Minibinder substitutions against ATP phosphoribosyltransferase

The target is ATP phosphoribosyltransferase from Pseudomonadota.

Target sequence: MSGNPMITLALSKGRIFDDTVPLLEAAGIPVDPSELESRKLILPTGDPLLRLVIVRASDVPTYVQYGAADIGVAGKDVLLEHGGEGLYQPIDLNIARCRLSVAAPSGFDYAQAVRRGARLRIATKYVESARRHFAAKGVHVDLIKLYGSMELAPLVGLADAIVDLVSTGSTLRANDLVEVEKIMPISARLIVNQASLKTKAARLQPLLAAIAAAVRKD

Starting binder: QVIVFGISSAELRAVIRRFQEFMKKKDPNAKPTAEQVIKALRRYEEDPDGFYDDDDDLEEIFDR

This is the structural model for those sequences.
């Protein structure tokens, strides 16, 4: 006869955290943003049976997959690279919006290169998403995985184009790059551990419903 | 194919800048090829300290 179980929500710092807090508050769960300043990795919320764990964005799906957290918030970009195994994704939170796109130098005729069947060098952090996208189009590519600064690759001749996230486009413009193809829209998803959804249903179902209602009012 | 460089963004910038500056000194109109940039990054990964000690690696890459 266990009491009400603790729910652990995995979040990353930055835009994910900043955009999730208002949704939690609208769902009846206030969060004091100053808690990030405590240097603690486990943070309380206004619900004594809900706590936050602060992890790197790329680790959130793994934390949820293996039950270190019951739920999490992760961008679709991160989820697609992870593969989504062992996870339920019941809610699109419609936050942290951007797009996954191909970008190239303003002087590069991308459309012509694709029509001619040219082999393109593509620098990206998102190798699996890029592979699927270009394979679906029948475009021959060599992928160069970088962990950041993809915009430098075309500038210095390392790549013809990049695949990266685009929000305002300011980083692209600063580096004489233009968005030449939109691959897909990206937003953050609420993800749920498969076992937790069964074993903690009485706690999770009302929480999920409250969050979903908060997203709809937005 | 997939080529992976396990280096930071700062390391990427530094290696590329060093090779571009070297090439500019040898030939002001030279532009690096992708193969030359890849070679420079690989040499840095193999021996970061040696890459910066002298120009031997850059001379070899430029001459090829």
């Amino acid at each position: 006869m266990s009491g009400n179980p603790m729910i652990t929500l995995a979040l990353s710092k930055g835009r994910i955290f900043d955009d999730t807090v208002p949704l939690l508050e609208a769902a009846g769960i206030p969060v004091d943003p100053s808690e990030l300043e405590s240097r603690k990795l486990i943070l309380p919320t206004g619900d004594p049976l809900l706590r936050l764990v602060i992890v790197r964005a790329s680790d959130v799906p793994t934390y949820v997959q293996y039950g270190a957290a019951d739920i999490g918030v992760a961008g679709k970009d991160v989820l697609l690279e992870h593969g989504g195994e062992g996870l339920y994704q019941p809610i699109d939170l419609n936050i942290a919006r951007c797009r996954l796109s191909v970008a190239a130098p303003s002087g590069f005729d991308y459309a012509q290169a694709v029509r001619r069947g040219a082999r393109l060098r593509i620098a990206t952090k998102y190798v699996e998403s890029a592979r699927r996208h270009f394979a679906a189009k029948g475009v021959h590519v060599d992928l160069i995985k970088l962990y950041g600064s993809m915009e430098l690759a075309p500038l210095v001749g390392l790549a013809d184009a990049i695949v990266d996230l685009v929000s305002t486009g300011s980083t692209l413009r600063a580096n004489d790059l233009v968005e030449v193809e939109k691959i897909m829209p990206i937003s953050a998803r609420l993800i749920v551990n498969q076992a937790s959804l069964k074993t903690k249903a009485a706690r999770l179902q009302p929480l999920l419903a409250a969050i979903a209602a908060a997203v709809r009012k937005d | 194919q997939v080529i992976v460089f396990g280096i930071s963004s700062a390391e990427l910038r530094a290696v590329i800048r060093r090779f571009q500056e070297f090439m500019k000194k040898k030939d002001p109109n030279a532009k690096p090829t992708a193969e030359q940039v890849i070679k420079a990054l690989r040499r840095y990964e193999e021996d970061p300290d040696g890459f910066y000690d002298d120009d031997d690696d850059l001379e070899e890459i430029f001459d090829r």

All structures and binding outcomes here come from prediction, and none has been measured.

Trial 1. If the binder is given V2E, G6S and R13Y, it is predicted to bind worse than the reference (the best design so far, here the starting binder). In the reference, V2 of the binder's strand rests against target V127 and L143, and G6 grazes target Y147. R13, in the first helix, hydrogen-bonds to target S149 and lies along L152. The variant has no reliable placement on the target. A charge beside two hydrophobic residues is one plausible cost.

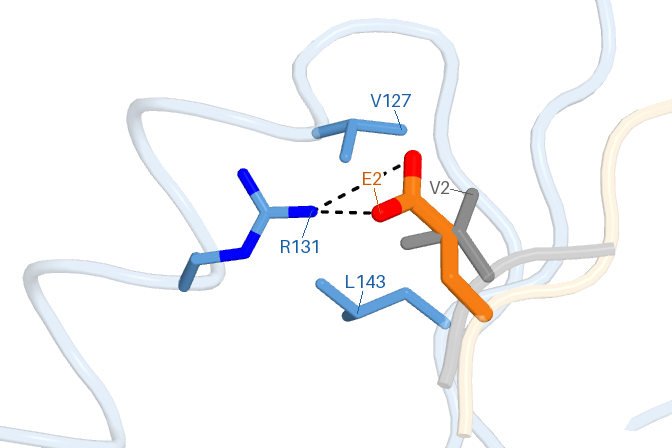
V2E near target V127, R131 and L143, with the old side chain gray, the new one orange and the target's residues blue. The close-ups each come from a single predicted structure, whose polar contacts are dashed; the text follows the consensus of the predictions, so the two can differ.

Trial 2. The predicted effect of I3V, L12N and L41V is that binding gets weaker. Binder I3 pairs through its backbone with target L143 and K145, which valine could also do. L12, in the first helix, touches target L146, while L41, in the second, just reaches target L158. No dependable pose emerges. Polar asparagine in a hydrophobic contact is a likely liability, though it is not tested alone.

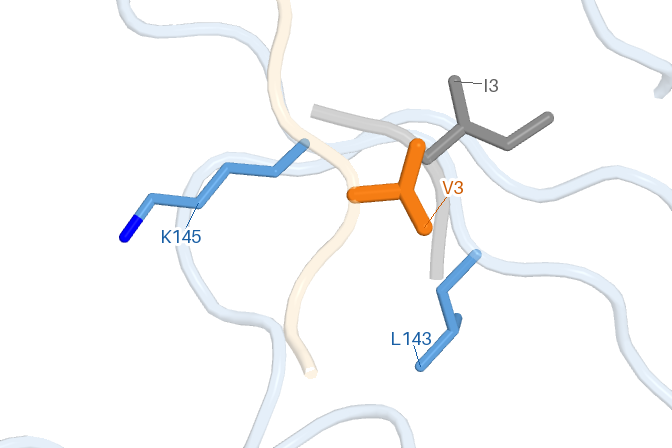
I3V near target L143 and K145, with the variant laid onto the earlier design's pose.

Trial 3. The annotation for F5L, P32Q and A34W is predicted affinity-reducing. Binder F5 lies against target I144 and L146, and its backbone bonds to K145. Loop residue P32 brushes target V156, and A34, in the second helix, sits against target R121 and L158. The variant's position is uncertain. Leucine may underfill the space of the ring, and tryptophan may not fit where alanine does.

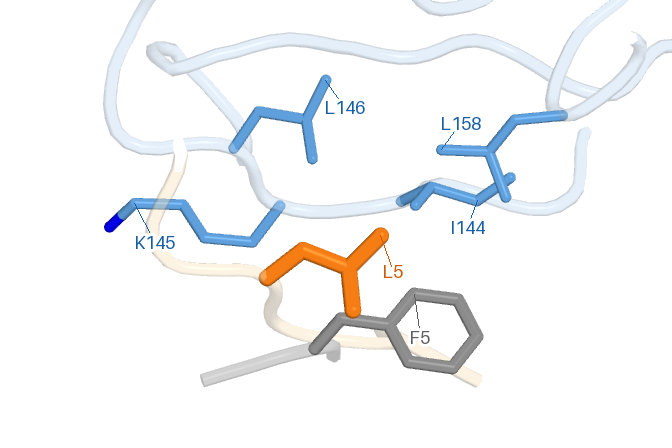
F5L near target I144, K145, L146 and L158.

Trial 4. Swapping in S9N and L12S is expected to leave a weaker binder. Both positions are in the first helix, where S9 hydrogen-bonds to target S149 and L12 meets target L146. The new contacts cannot be assigned with confidence. Asparagine can still form hydrogen bonds, but serine offers little to a leucine, so lost hydrophobic contact is a reasonable suspect.

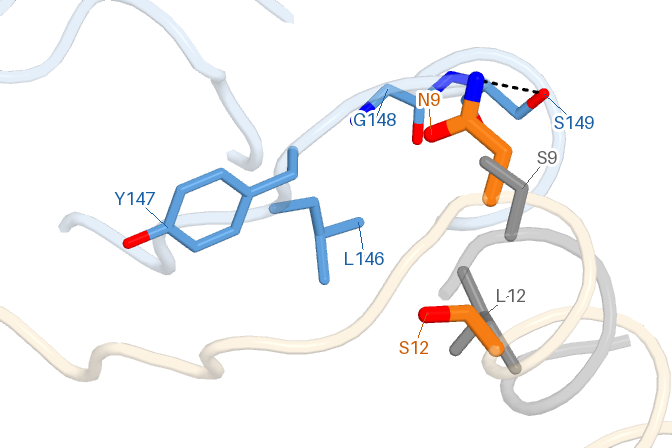
S9N and L12S near target L146, Y147, G148 and S149.

Trial 5. Given V2L and L12G, the binder is predicted to bind worse. No clear binding arrangement is found. Leucine at position 2 keeps the hydrophobic character suited to target V127 and L143. Glycine at 12 removes the side chain that meets target L146 and tends to destabilize helices, making it the likelier cause.

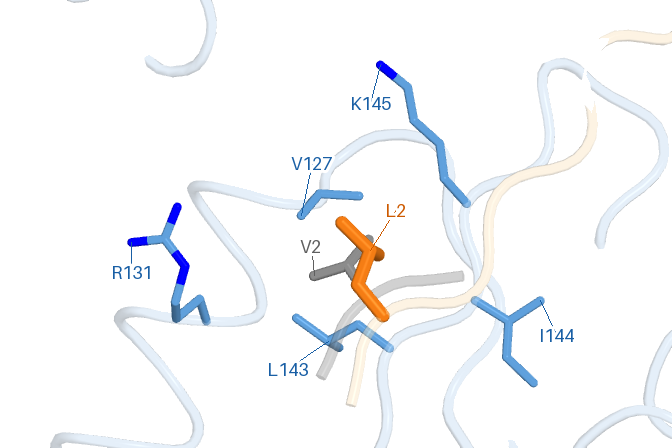
V2L near target V127, R131, L143, I144 and K145.

Trial 6. The expected effect of Q1G and G6K is that binding gets stronger. These substitutions flank the binder's strand. Q1 has a backbone hydrogen bond to target L143, which G1 only skims. Where G6 hardly reaches target Y147, K6 lies against it. Lysine's long hydrocarbon stem suits an aromatic ring and may explain the gain, although the two changes are not separated. This design becomes the reference.

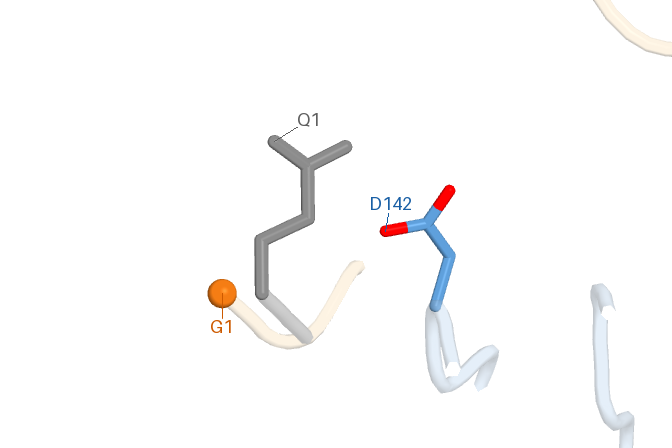
Q1G beside target D142.

Trial 7. The annotation for I3P, R13F and I16E is predicted strongly affinity-reducing. The variant finds no convincing site, and each change has a possible cost. Proline lacks the amide hydrogen that binder position 3 needs for pairing with the target strand at L143 and K145. Phenylalanine cannot make R13's hydrogen bond to target S149. Glutamate puts a charge where I16 touches the hydrophobic target residues L152 and V156.

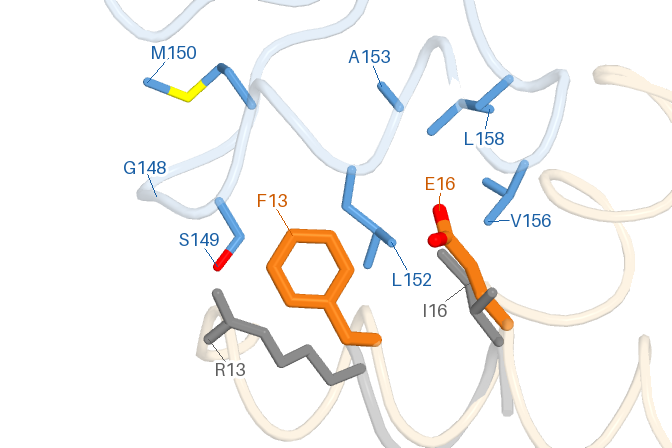
R13F and I16E near target S149, L152, V156 and L158, with the variant laid onto the earlier design's pose.

Trial 8. Swapping in K6R, L12N and P32T is expected to leave a much weaker binder. In the reference, K6 lies on target Y147, L12 touches target L146 and L152, and P32 is at the edge of target V156. The variant cannot be placed reliably. Arginine keeps the length and charge at position 6, so suspicion again falls on losing the leucine at 12.

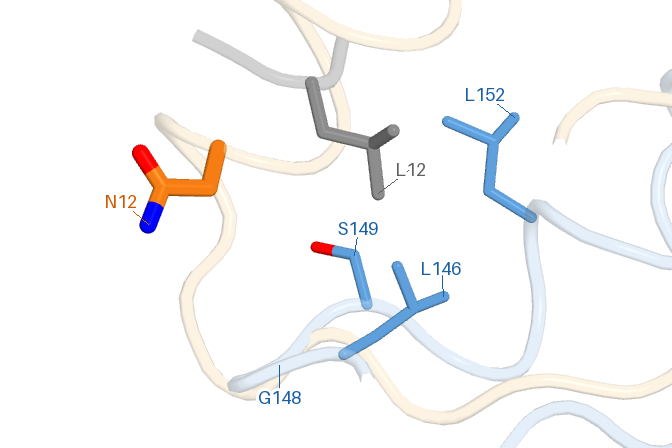
L12N near target L146, G148, S149 and L152, with the variant laid onto the earlier design's pose.

Trial 9. If the binder is given V2I, R13E and A34V, it is predicted to bind far worse. Its pose is unresolved. Isoleucine is a mild change beside target V127 and L143. Glutamate, however, reverses the charge and shortens the side chain facing target S149 and L152. Branched valine is less favorable in a helix than alanine and may crowd target R121 and L158.

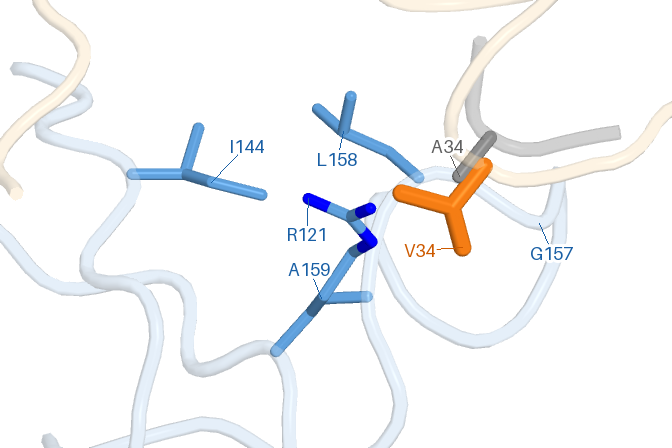
A34V near target R121, I144, G157, L158 and A159.

Trial 10. The predicted effect of I3Y, S9Y and A34S is that binding gets much weaker. No trustworthy complex is obtained. Bulky rings replace both I3, in the paired strand, and the small S9 that bonds to target S149, and either could obstruct the fit. Serine at 34 stays small but brings a hydroxyl next to hydrophobic target L158.

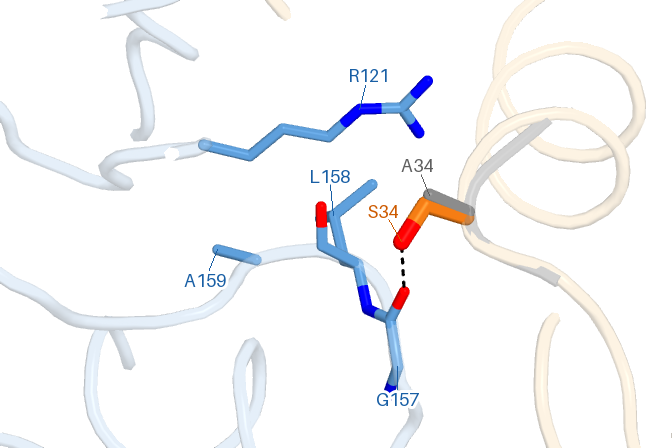
A34S near target R121, G157, L158 and A159.

Trial 11. The annotation for G1M, K6L and R13S is predicted strongly affinity-reducing. The variant does not settle into a defined pose. Methionine adds bulk where G1 skims target L143, leucine replaces the lysine on target Y147, and serine probably cannot match R13's reach to target S149 and L152. Their individual costs are unknown.

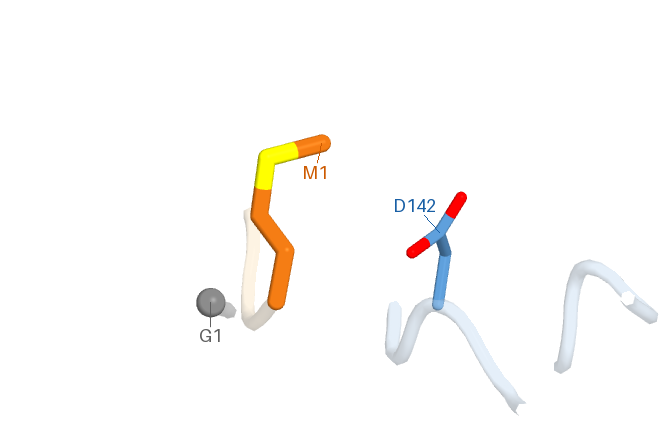
G1M beside target D142.

Trial 12. Swapping in V4E, I16V and V37I is expected to leave a stronger binder. In the strand, E4 keeps V4's contact with target K145 and also touches and hydrogen-bonds to target Y147. Its negative charge plausibly complements the lysine. In the second helix, I37 extends V37's contact with target L158 to G157. The smaller V16 holds target V156 but gives up L152, and R13 loses its hydrogen bond to target S149, so that bond appears dispensable. All three substitutions pass into the reference.

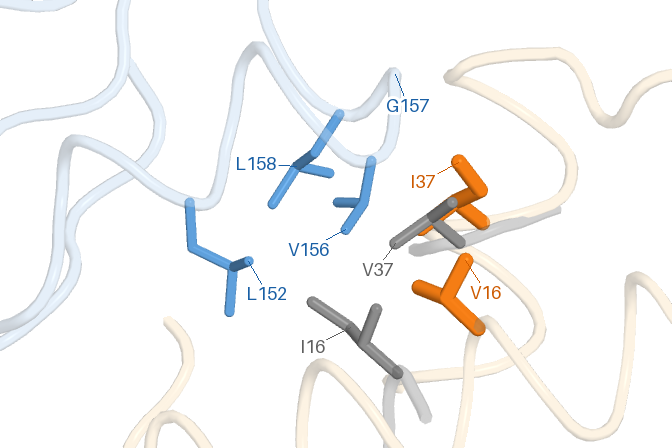
V37I and I16V near target L152, V156, G157 and L158.

Trial 13. Given V2Y, I3V and Q20R, the binder is predicted to bind better. Y2 retains the contacts with target V127 and L143, and its larger ring reaches K145. V3 preserves the backbone pairing and adds contact with target I144, while G1 gains a backbone hydrogen bond to target D142. Neither Q20 nor R20, in the first helix, touches the target consistently here. A closer fit along the strand may explain the gain, and it suggests that I3V was not the main problem in trial 2. This variant is the new reference.

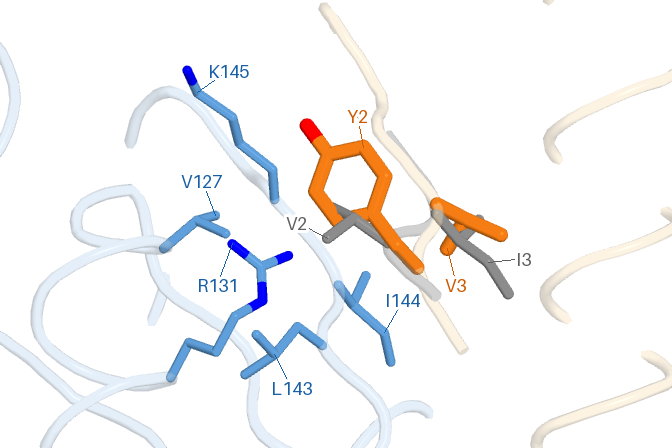
V2Y and I3V near target V127, R131, L143, I144 and K145.

Trial 14. The expected effect of K39A, L41F and D54S is that binding gets much weaker. Binder positions 39, in the second helix, and 54, in a loop, have no lasting target contact before or after. F41 touches target L158 just as L41 does. Binder S9 and R13 even gain hydrogen bonds to target S149, and I37 reaches target V156. The contacts do not explain the drop, though the larger ring might strain the binder's own packing.

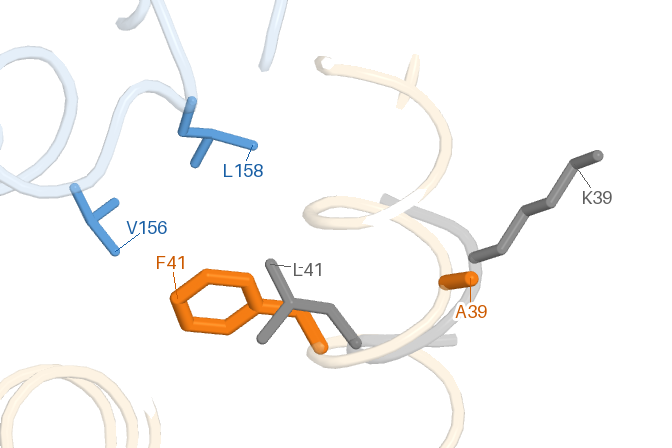
L41F and K39A, with target V156 and L158.

Trial 15. The annotation for R42K, D49E and R64Q is predicted affinity-enhancing. They lie in the binder's second helix, third helix and C-terminal end, respectively. None makes a persistent target contact in either design, so the interface offers no explanation. An effect on the binder's fold or overall charge is possible. The reference takes on all three.

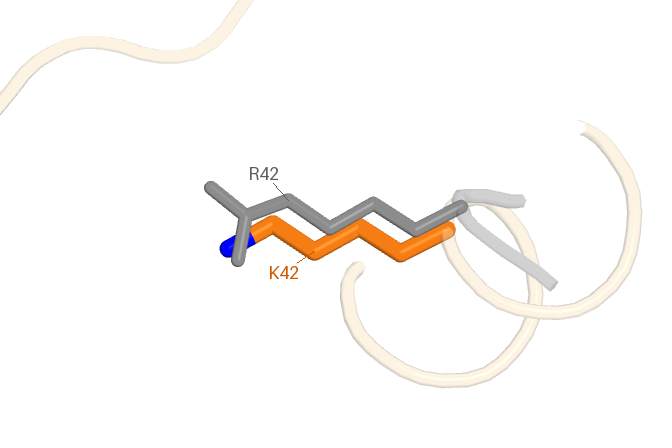
R42K, with no target residue close enough to be drawn.

Trial 16. Swapping in F19I, I37V and D54S is expected to leave an about equally good binder. In the first helix, I19 touches target V156, which F19 does not do consistently. V37 keeps target L158 and trades G157 for V156, and position 54 stays off the interface. Elsewhere, binder L12 shifts from target V156 toward S149, R13 bonds to S149, and R20 meets target L155. Contacts seem to be redistributed without net benefit, and the reference is unchanged.

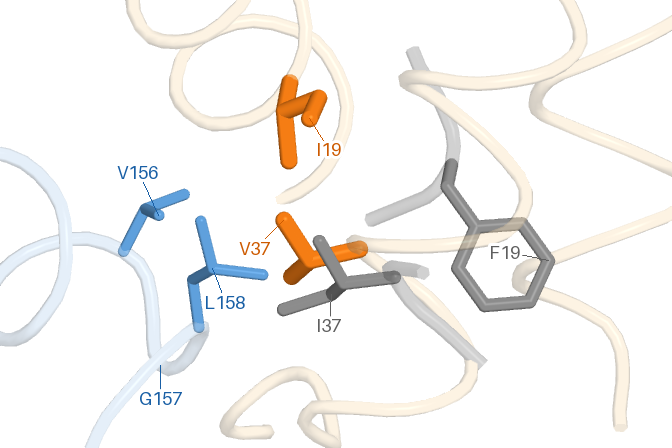
I37V and F19I near target V156, G157 and L158.

The best design is that of trial 15, predicted to bind far better than the starting binder and modelled with a confident interface. It carries Q1G, V2Y, I3V, V4E, G6K, I16V, Q20R, V37I, R42K, D49E and R64Q. In its model, R20 hydrogen-bonds to the backbone of target V156.

Final binder: GYVEFKISSAELRAVVRRFREFMKKKDPNAKPTAEQIIKALKRYEEDPEGFYDDDDDLEEIFDQ

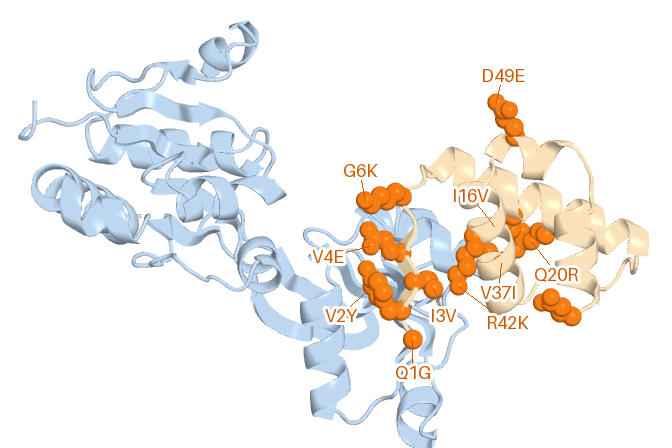
The final complex, with the target pale blue, the binder pale orange and side chains that differ from the start as orange spheres.

The predictions favor a binder strand that pairs with the target's backbone at L143 and K145. Along it they favor glycine at 1, tyrosine at 2 over target V127 and L143, valine at 3 and phenylalanine at 5 against I144, glutamate at 4 beside K145 and Y147, and lysine at 6 on Y147. They also favor hydrophobic helix faces covering target L152, V156 and L158. This means leucine at 12 and 41, valine at 16, isoleucine or valine at 37, isoleucine at 38, and a small alanine at 34 beside target R121. Arginine suits position 13, perhaps for its reach to target L152, since hydrogen bonds to target S149 do not track with better outcomes.

The predictions disfavor designs with proline in the strand, glutamate at 2 or 16, a polar residue or glycine at 12, phenylalanine at 41, or any of the replacements tried at 13 and 34. Every substitution was tested in combination, so these preferences are inferences from groups of changes.